Designing a minibinder against MobC

The target is the mobilization protein MobC from Motilibacter, possibly a single domain of it.

Target sequence: MDEASGPAEQGSRAGESPAVGRHREHQFPGRPHRVHARFTVEEWVELTQAAERAGLTPTGYVAASAMATARGTTPPVGSVARDALGELMDARRALTAFATNVNQAAKVLNSGGEAPEWLARAAGLSGQAVRRIDKATIELMRKMP

Starting binder sequence: MVERLLALVEEIDRPLERLWAEIEREYYEDARRGGPPSRRREIFYEMLSASFQNIQAALKRLLERLRRL

Predicted complex (target, then binder):
């Protein structure tokens, strides 16, 4: 089909970067269309830091983020921050399991008159801990792209 | 931001560690005063201990990751 356009997708300019040696045309698809955007110094610093956290070049980060917005999906996030989110979720699961076990024990032991006083304290602290994990998760997500 | 996240996690970690120390102390003091715990209390204590160890491991990994941010 598309043979017609032998004009290779512009592979070259890459914003003046030397995408030389790139290749024969249909051997690798690239992003052939460009958008020119300008940023203040402060915006550029924030952008390059976010791109670095996500493991992307600034141009790659802009493209991925714009496509995520257009598609209604999640923008790119850094691998270090993503690992921290995973550990927050694991801690939340562990705390929730503990709270469930405390509530189970309280139901059984209270009906038999054996419930130790620490069960009520454990239930309260478990709930507080889950709420603090949820706060930390929200804060981390707001600081991530 | 990292300092705030670390502080939030420490606000979870310290009260839970103190709680667990109290739970252990009371569990063993009850056994010393009233004889061996019932099998039900023993089973629930073992279950809670295992799930608390999972919390400790998860919080340790979390702190390690947050310090790398």
């Amino acid at each position: 089909m598309d043979e017609a356009s032998g004009p290779a997708e512009q592979g070259s300019r890459a914003g003046e970067s030397p995408a030389v040696g790139r290749h024969r045309e249909h051997q690798f698809p690239g992003r052939p269309h460009r958008v020119h955007a300008r940023f203040t110094v402060e915006e550029w610093v924030e952008l390059t830091q976010a791109a670095e956290r996500a493991g992307l070049t600034p141009t790659g980060y802009v493209a991925a983020s714009a496509m995520a917005t257009a598609r209604g999906t999640t923008p790119p996030v850094g691998s270090v921050a993503r690992d921290a989110l995973g550990e927050l979720m694991d801690a939340r699961r562990a705390l929730t399991a503990f709270a469930t076990n405390v509530n189970q024990a309280a139901k059984v032991l209270n009906s038999g008159g054996e419930a130790p006083e620490w069960l009520a304290r454990a239930a309260g602290l478990s709930g507080q801990a889950v709420r603090r994990i949820d706060k930390a998760t929200i804060e981390l997500m707001r600081k991530m792209p | 931001m990292v300092e705030r996240l670390l502080a939030l996690v420490e606000e979870i970690d310290r009260p839970l560690e103190r709680l667990w120390a109290e739970i252990e102390r009371e569990y063993y003091e009850d056994a010393r005063r009233g004889g061996p715990p019932s099998r039900r209390r023993e089973i629930f204590y073992e279950m809670l201990s295992a799930s608390f160890q999972n919390i400790q491991a998860a919080l340790k990994r979390l702190l390690e990751r947050l310090r790398r941010l």

All structures and effects on binding described here are computed, and none has been tested by experiment.

For the E11→D/L16→E/I23→M mutant of the starting binder, the interface is predicted to bind far worse. No reliable pose emerges, so only the old contacts can guide us. Binder E11 forms a salt bridge with target R132, I23 rests against target W118, and L16 lies at the edge of target L95, L125 and A129. (Throughout, residues numbered 80 and above are the target's.) Placing a charge beside that nonpolar patch is a plausible cost, though the three mutations cannot be separated. The starting design remains the incumbent.

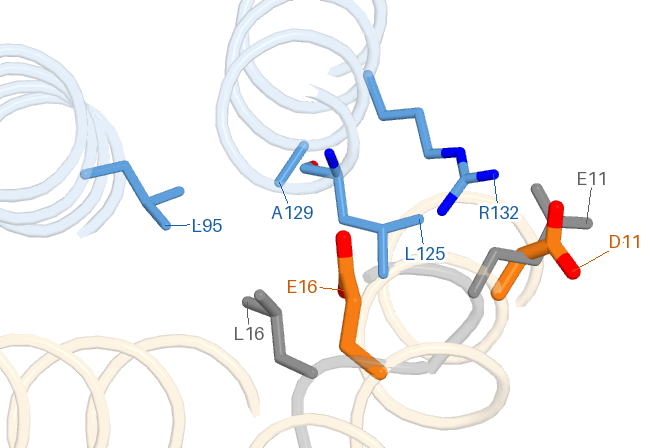
Binder L16→E and E11→D near target L95, L125, A129 and R132, with old side chains gray, new ones orange and target residues blue. These views use one predicted model apiece and draw its polar contacts as dashes; the discussion ignores those that don't recur across predictions.

With R40→Y/F44→Y/S51→Y in place, predicted binding falls sharply, again without a trustworthy pose. All three sit on the binder's second helix, where R40 meets target V108, F44 covers A105 and V108, and S51 lies against F98. Three tyrosines may bring more bulk and hydroxyl groups than this face can accommodate. None is kept.

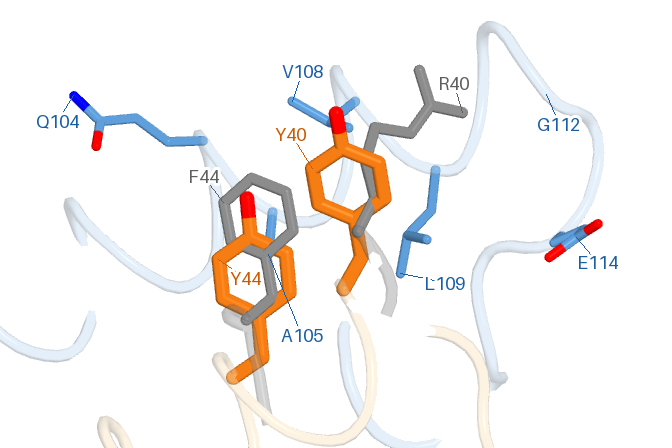
Binder F44→Y and R40→Y with target Q104, A105, V108, L109, G112 and E114.

The L69→A mutant's predicted affinity increases, and it becomes the incumbent. The binder's terminal leucine touches target V80 and A81, whereas alanine retains only V80. Nearby, binder L62 gains target A84 and R65 adds a salt bridge to E87, while the first helix gives up contacts with A136 and E139. A smaller terminal residue may let the binder settle differently.

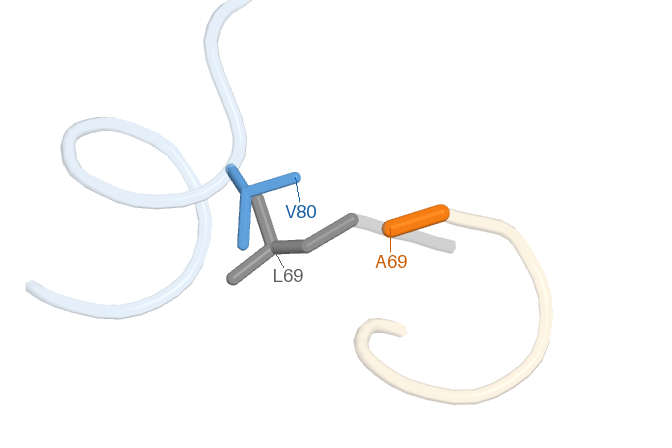
Binder L69→A beside target V80, with the old binder laid onto the new pose.

The E22→R/F44→Y/F52→L mutant shows reduced binding in the model and is set aside. Binder E22, on the first helix, pairs with target R121; arginine replaces that attraction with a nearby like charge, although it reaches W118. Tyrosine at 44 leaves target Q104, A105, V108 and L109 for P116 and W118, and leucine at 52 still meets F98. Repulsion and the displaced ring are both reasonable suspects.

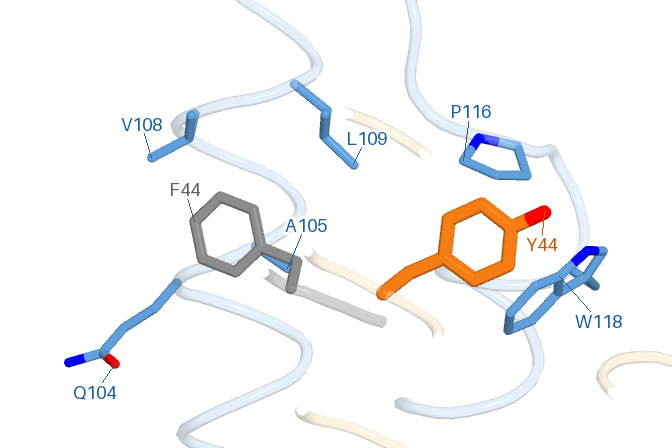
Binder F44→Y with target Q104, A105, V108, L109, P116 and W118.

For the L8→W/R41→I/S51→N mutant, the interface is expected to bind worse, so the incumbent stands. Tryptophan on the first helix trades target R132 for K135, A136 and E139. Isoleucine at 41 packs against L109 and E114, which arginine only grazes, and asparagine preserves serine's contact with F98 and hydrogen bond to N101. These look harmless locally, but binder P15 and L19 lose target L125 and A122, perhaps because the large indole shifts their helix.

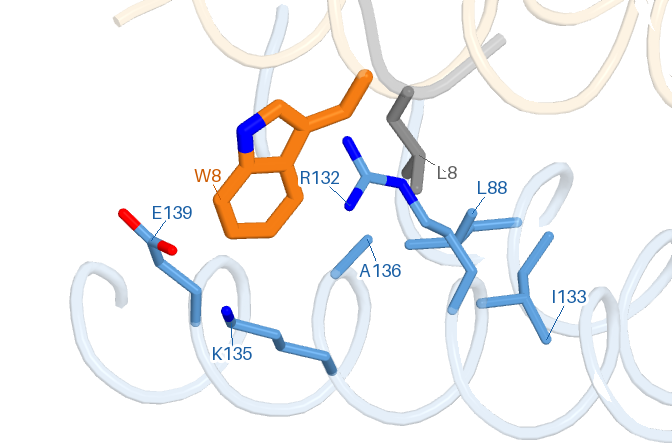
Binder L8→W with target L88, R132, I133, K135, A136 and E139.

With E11→G/E22→S/I55→V in place, predicted binding rises, and all three are carried forward. The binder surrenders its salt bridges from positions 11 and 22 to target R132 and R121, although G11 hydrogen-bonds to R132 through its backbone. Valine keeps isoleucine's contacts with target A94, L95 and F98, and binder I12 and W20 gain R132 and F98. Smaller side chains may allow a closer fit. Exposed salt bridges often contribute little, since water solvates the separated charges well.

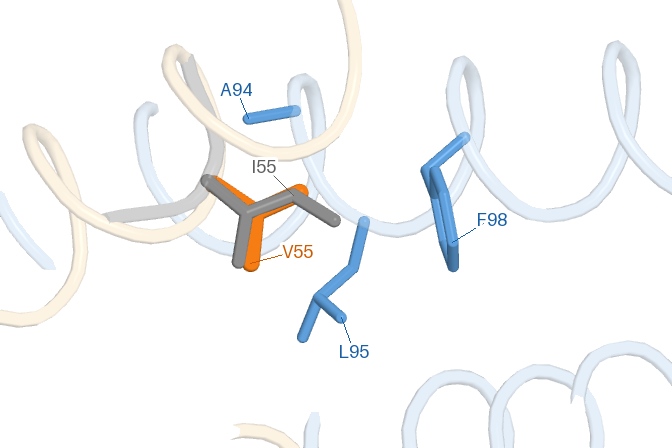
Binder I55→V against target A94, L95 and F98.

The R40→S/L48→E/S51→R mutant's computed affinity drops steeply, with no dependable pose, and the incumbent is unchanged. Binder L48 normally nestles among target F98, N101, V102 and W118, with S51 alongside. Two charges in this largely nonpolar region would be costly to strip of water. Serine at 40 also cannot make the incumbent's salt bridge to target E114.

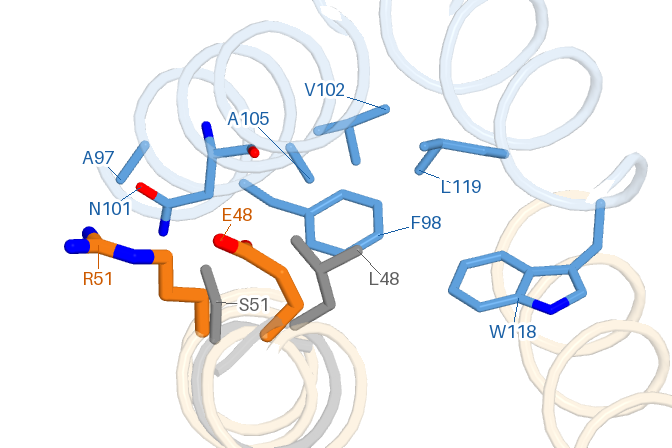
Binder L48→E and S51→R, laid onto the earlier design's pose, with target A97, F98, N101, V102, A105, W118 and L119.

The L19→F/M47→L/A58→T mutant shows weaker predicted binding and is dropped. Phenylalanine meets the same target R121, A122 and L125 as leucine, position 47 keeps N101, and threonine adds D90 to alanine's contact with A91. However, binder P15 loses target L125 and V55 loses F98. Extra bulk at 19 or 58 may prop the helices away from the surface.

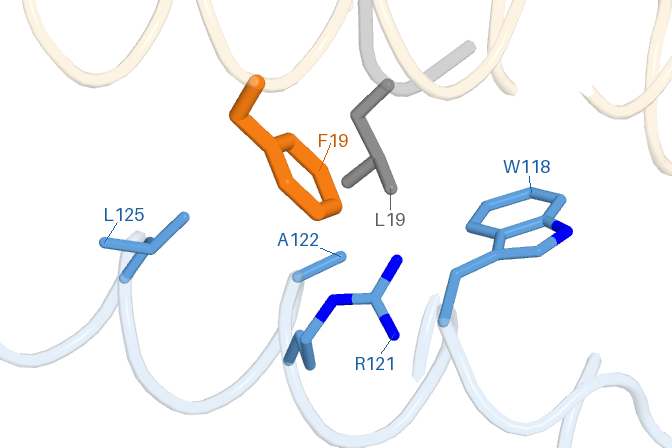
Binder L19→F with target W118, R121, A122 and L125.

For the L59→Y mutant, the interface is predicted to bind much worse, and leucine stays. This second-helix residue only brushes target A91, while tyrosine packs against both A91 and I133. Binder L16 gains target A129 and P15 loses L125. The contacts alone do not explain so large a penalty, though a bulky ring with a polar tip may fit poorly between the helices.

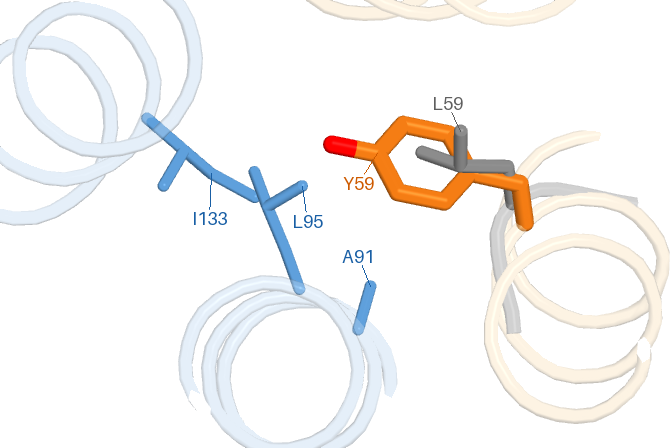
Binder L59→Y with target A91, L95 and I133.

With L48→R in place, modeled binding falls, so this mutation is not kept. Leucine's packing against target F98, N101, V102 and W118 disappears, and arginine finds no stable partner. The pose shifts, with binder G11 and I12 losing target R132. As a lone mutation, this is good evidence that the site prefers a hydrophobic side chain to a charged one.

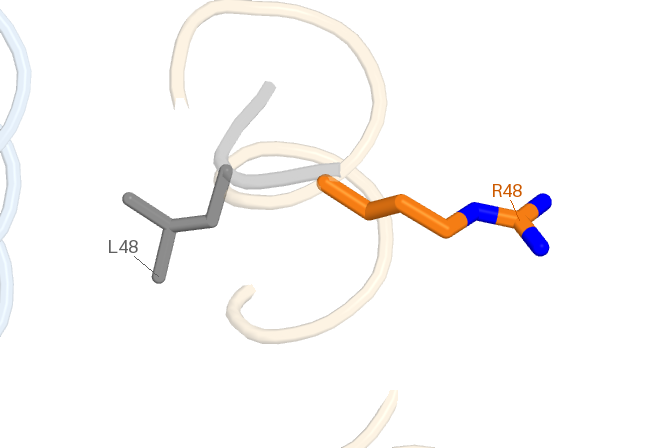
Binder L48→R, with the old binder laid onto the new pose and no target residue near enough to draw.

The L62→A mutant's predicted affinity decreases, leaving the incumbent in place. Toward the end of the binder's second helix, leucine spans target E87 and L88, but alanine reaches only E87. The distant hydrogen bond from binder G11 to target R132 also goes. The hydrophobic contact with L88 appears worth keeping.

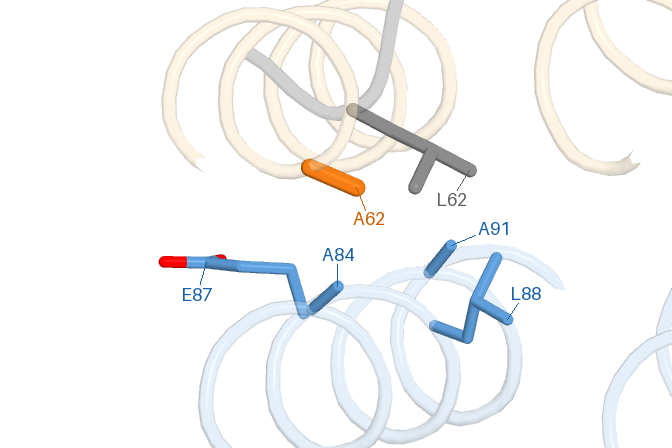
Binder L62→A with target A84, E87, L88 and A91.

The V55→S mutant shows essentially unchanged binding in the model, and valine is retained. Serine loses target F98 but still touches A94 and L95, and it hydrogen-bonds to the backbone of A94. Binder L59 gains L95 as L48 loses F98. The new interactions may offset the lost packing, making a small polar residue tolerable here.

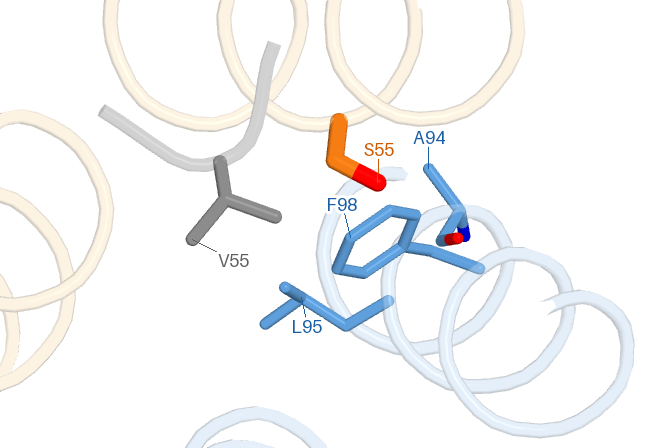
Binder V55→S with target A94, L95 and F98.

For the R40→M mutant, the interface is expected to bind no differently, and the incumbent stays. Arginine, near the start of the binder's second helix, forms a salt bridge with target E114; methionine merely skims V108, L109 and E114. Binder R61 also loses its bridge to target E87. Neither ion pair seems to contribute much.

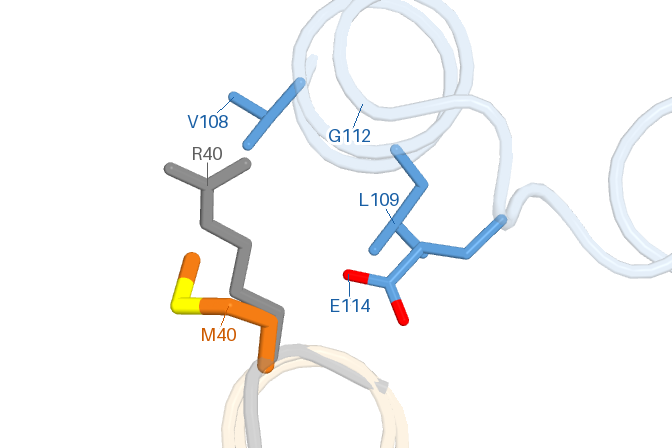
Binder R40→M with target V108, L109, G112 and E114.

With F52→H/A58→F/L62→A in place, predicted binding falls a long way, and the set is discarded. Histidine nearly loses the contact that binder F52 makes with target F98. Phenylalanine at 58 spreads from A91 onto D90 and A94, alanine at 62 this time retains E87 and L88, and binder V55 loses F98. L62→A is already unfavorable alone; poorer coverage of F98 and crowding at 58 may add to that.

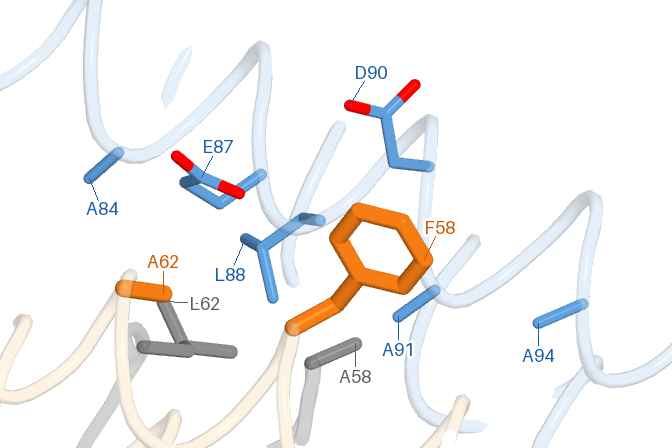
Binder A58→F and L62→A with target A84, E87, L88, D90, A91 and A94.

The V55→L/A58→L/R65→T mutant's computed affinity decreases, so it does not replace the incumbent. Leucine at 55 keeps target A94 and L95 but loses F98, while leucine at 58 adds D90. Threonine exchanges binder R65's salt bridges with target D83 and E87 for a hydrogen bond to E87. That acidic patch plausibly suits arginine better, and enlarging position 58 may again interfere with packing.

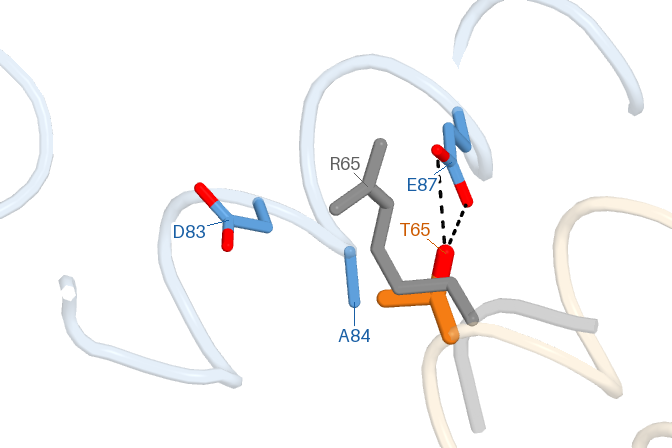
Binder R65→T with target D83, A84 and E87.

The L48→V/R65→K/L66→Q mutant shows reduced predicted binding and is not adopted. The shorter valine holds target F98 and V102 but misses N101 and W118. Lysine keeps the bridge to target E87 while losing D83 and A84, and position 66 hardly reaches A84 either way. Side-chain reach may matter at both 48 and 65, even when the chemistry is conserved.

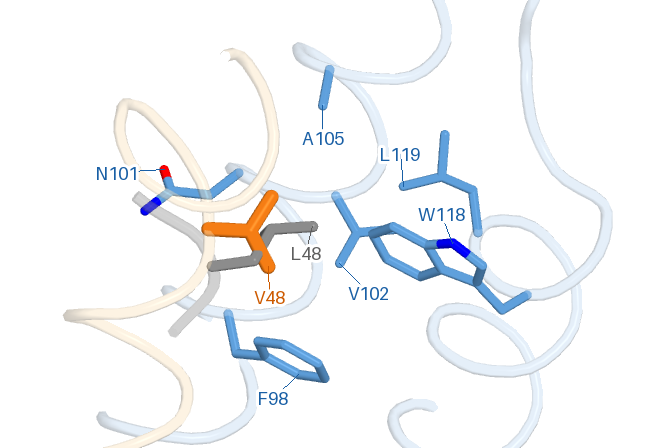
Binder L48→V with target F98, N101, V102, A105, W118 and L119.

For the L8→V/R41→V/R61→K mutant, the interface is predicted to bind better, making it the incumbent. Valine at 41 gives up arginine's hydrogen bond to the backbone of target E114 and packs against L109, E114 and P116. Valine at 8 largely withdraws from A136, lysine touches E87 without arginine's salt bridge, and binder L16 gains target A129. Nonpolar packing at 41 is an attractive explanation, but isoleucine makes similar contacts in an earlier losing mutant, so the credit belongs to the combination.

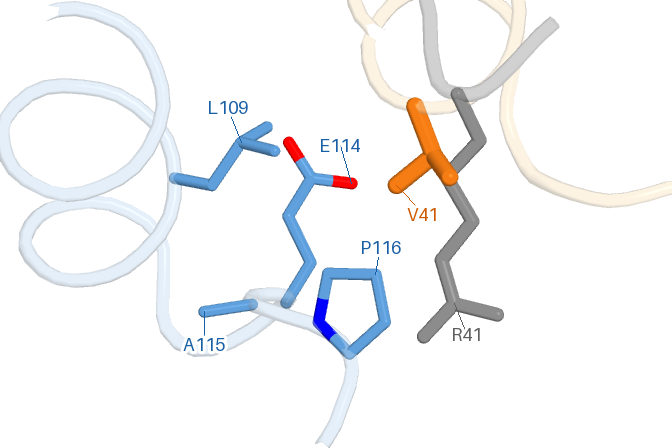
Binder R41→V with target L109, E114, A115 and P116.

With E26→D in place, modeled binding stays level, and glutamate is kept. On the binder's first helix, E26 bridges to target R121 and touches W118, but lies close to the like-charged E117. The shorter aspartate keeps the bridge while shedding both the packing and the repulsion, which may roughly cancel.

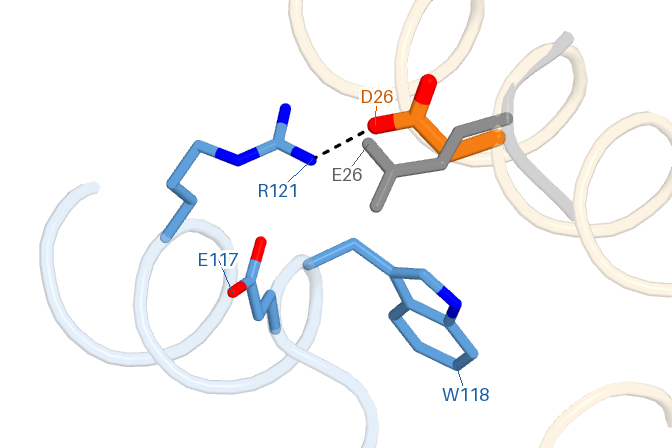
Binder E26→D with target E117, W118 and R121.

The S22→P/I23→K/E26→D mutant's predicted affinity decreases, and the incumbent holds. Proline loses serine's faint contact with target R121, lysine still lies against W118, and aspartate now has no steady partner. Binder L16 and V41 lose target A129 and L109. Since E26→D is neutral alone, suspicion falls on proline distorting the helix or on a charge replacing isoleucine beside W118.

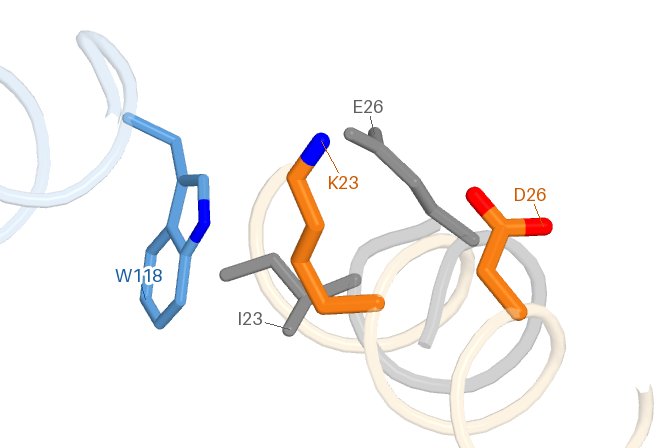
Binder I23→K and E26→D near target W118, with the old binder laid onto the new pose.

The best design overall carries L8→V/E11→G/E22→S/R41→V/I55→V/R61→K/L69→A. It has a confidently modeled interface and is predicted to bind far better than the starting design.

Final binder sequence: MVERLLAVVEGIDRPLERLWASIEREYYEDARRGGPPSRRVEIFYEMLSASFQNVQAALKKLLERLRRA

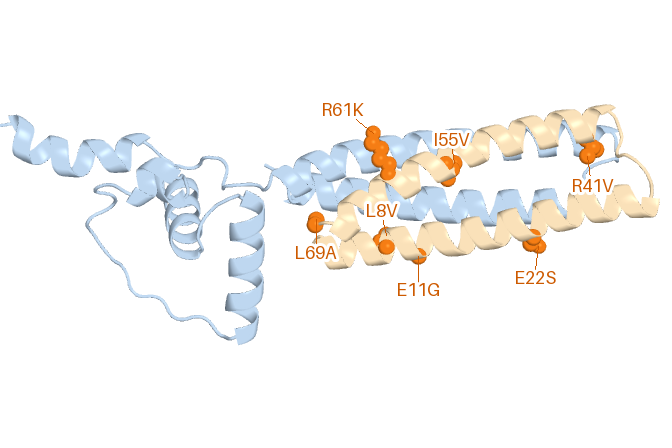
The whole final complex, with the target pale blue, the binder pale orange and side chains that differ from the start as orange spheres.

The predictions favor a binder that lays two closely fitting helices over this target's hydrophobic surface. The clearest preferences are for leucine at binder 48, among target F98, V102 and W118, leucine at 62, against L88, and leucine over tyrosine at 59. Binder W20 and F52 cover target F98, F44 and V41 cover the region around L109, and I12, L16, L19 and I23 supply nonpolar contacts from I133 to W118. Position 55 accepts valine or serine.

On less direct evidence from combined mutations, the predictions also favor small residues at binder 51 and 58, and arginine at 65 facing target D83 and E87. Salt bridges from positions 11, 22, 40 and 61 appear dispensable, and alanine is preferred to leucine at 69. The changes to avoid are charges in the hydrophobic center, shortening the leucine at 62 or probably 48, extra bulk where the helices already sit close, and probably proline within the first helix at 22.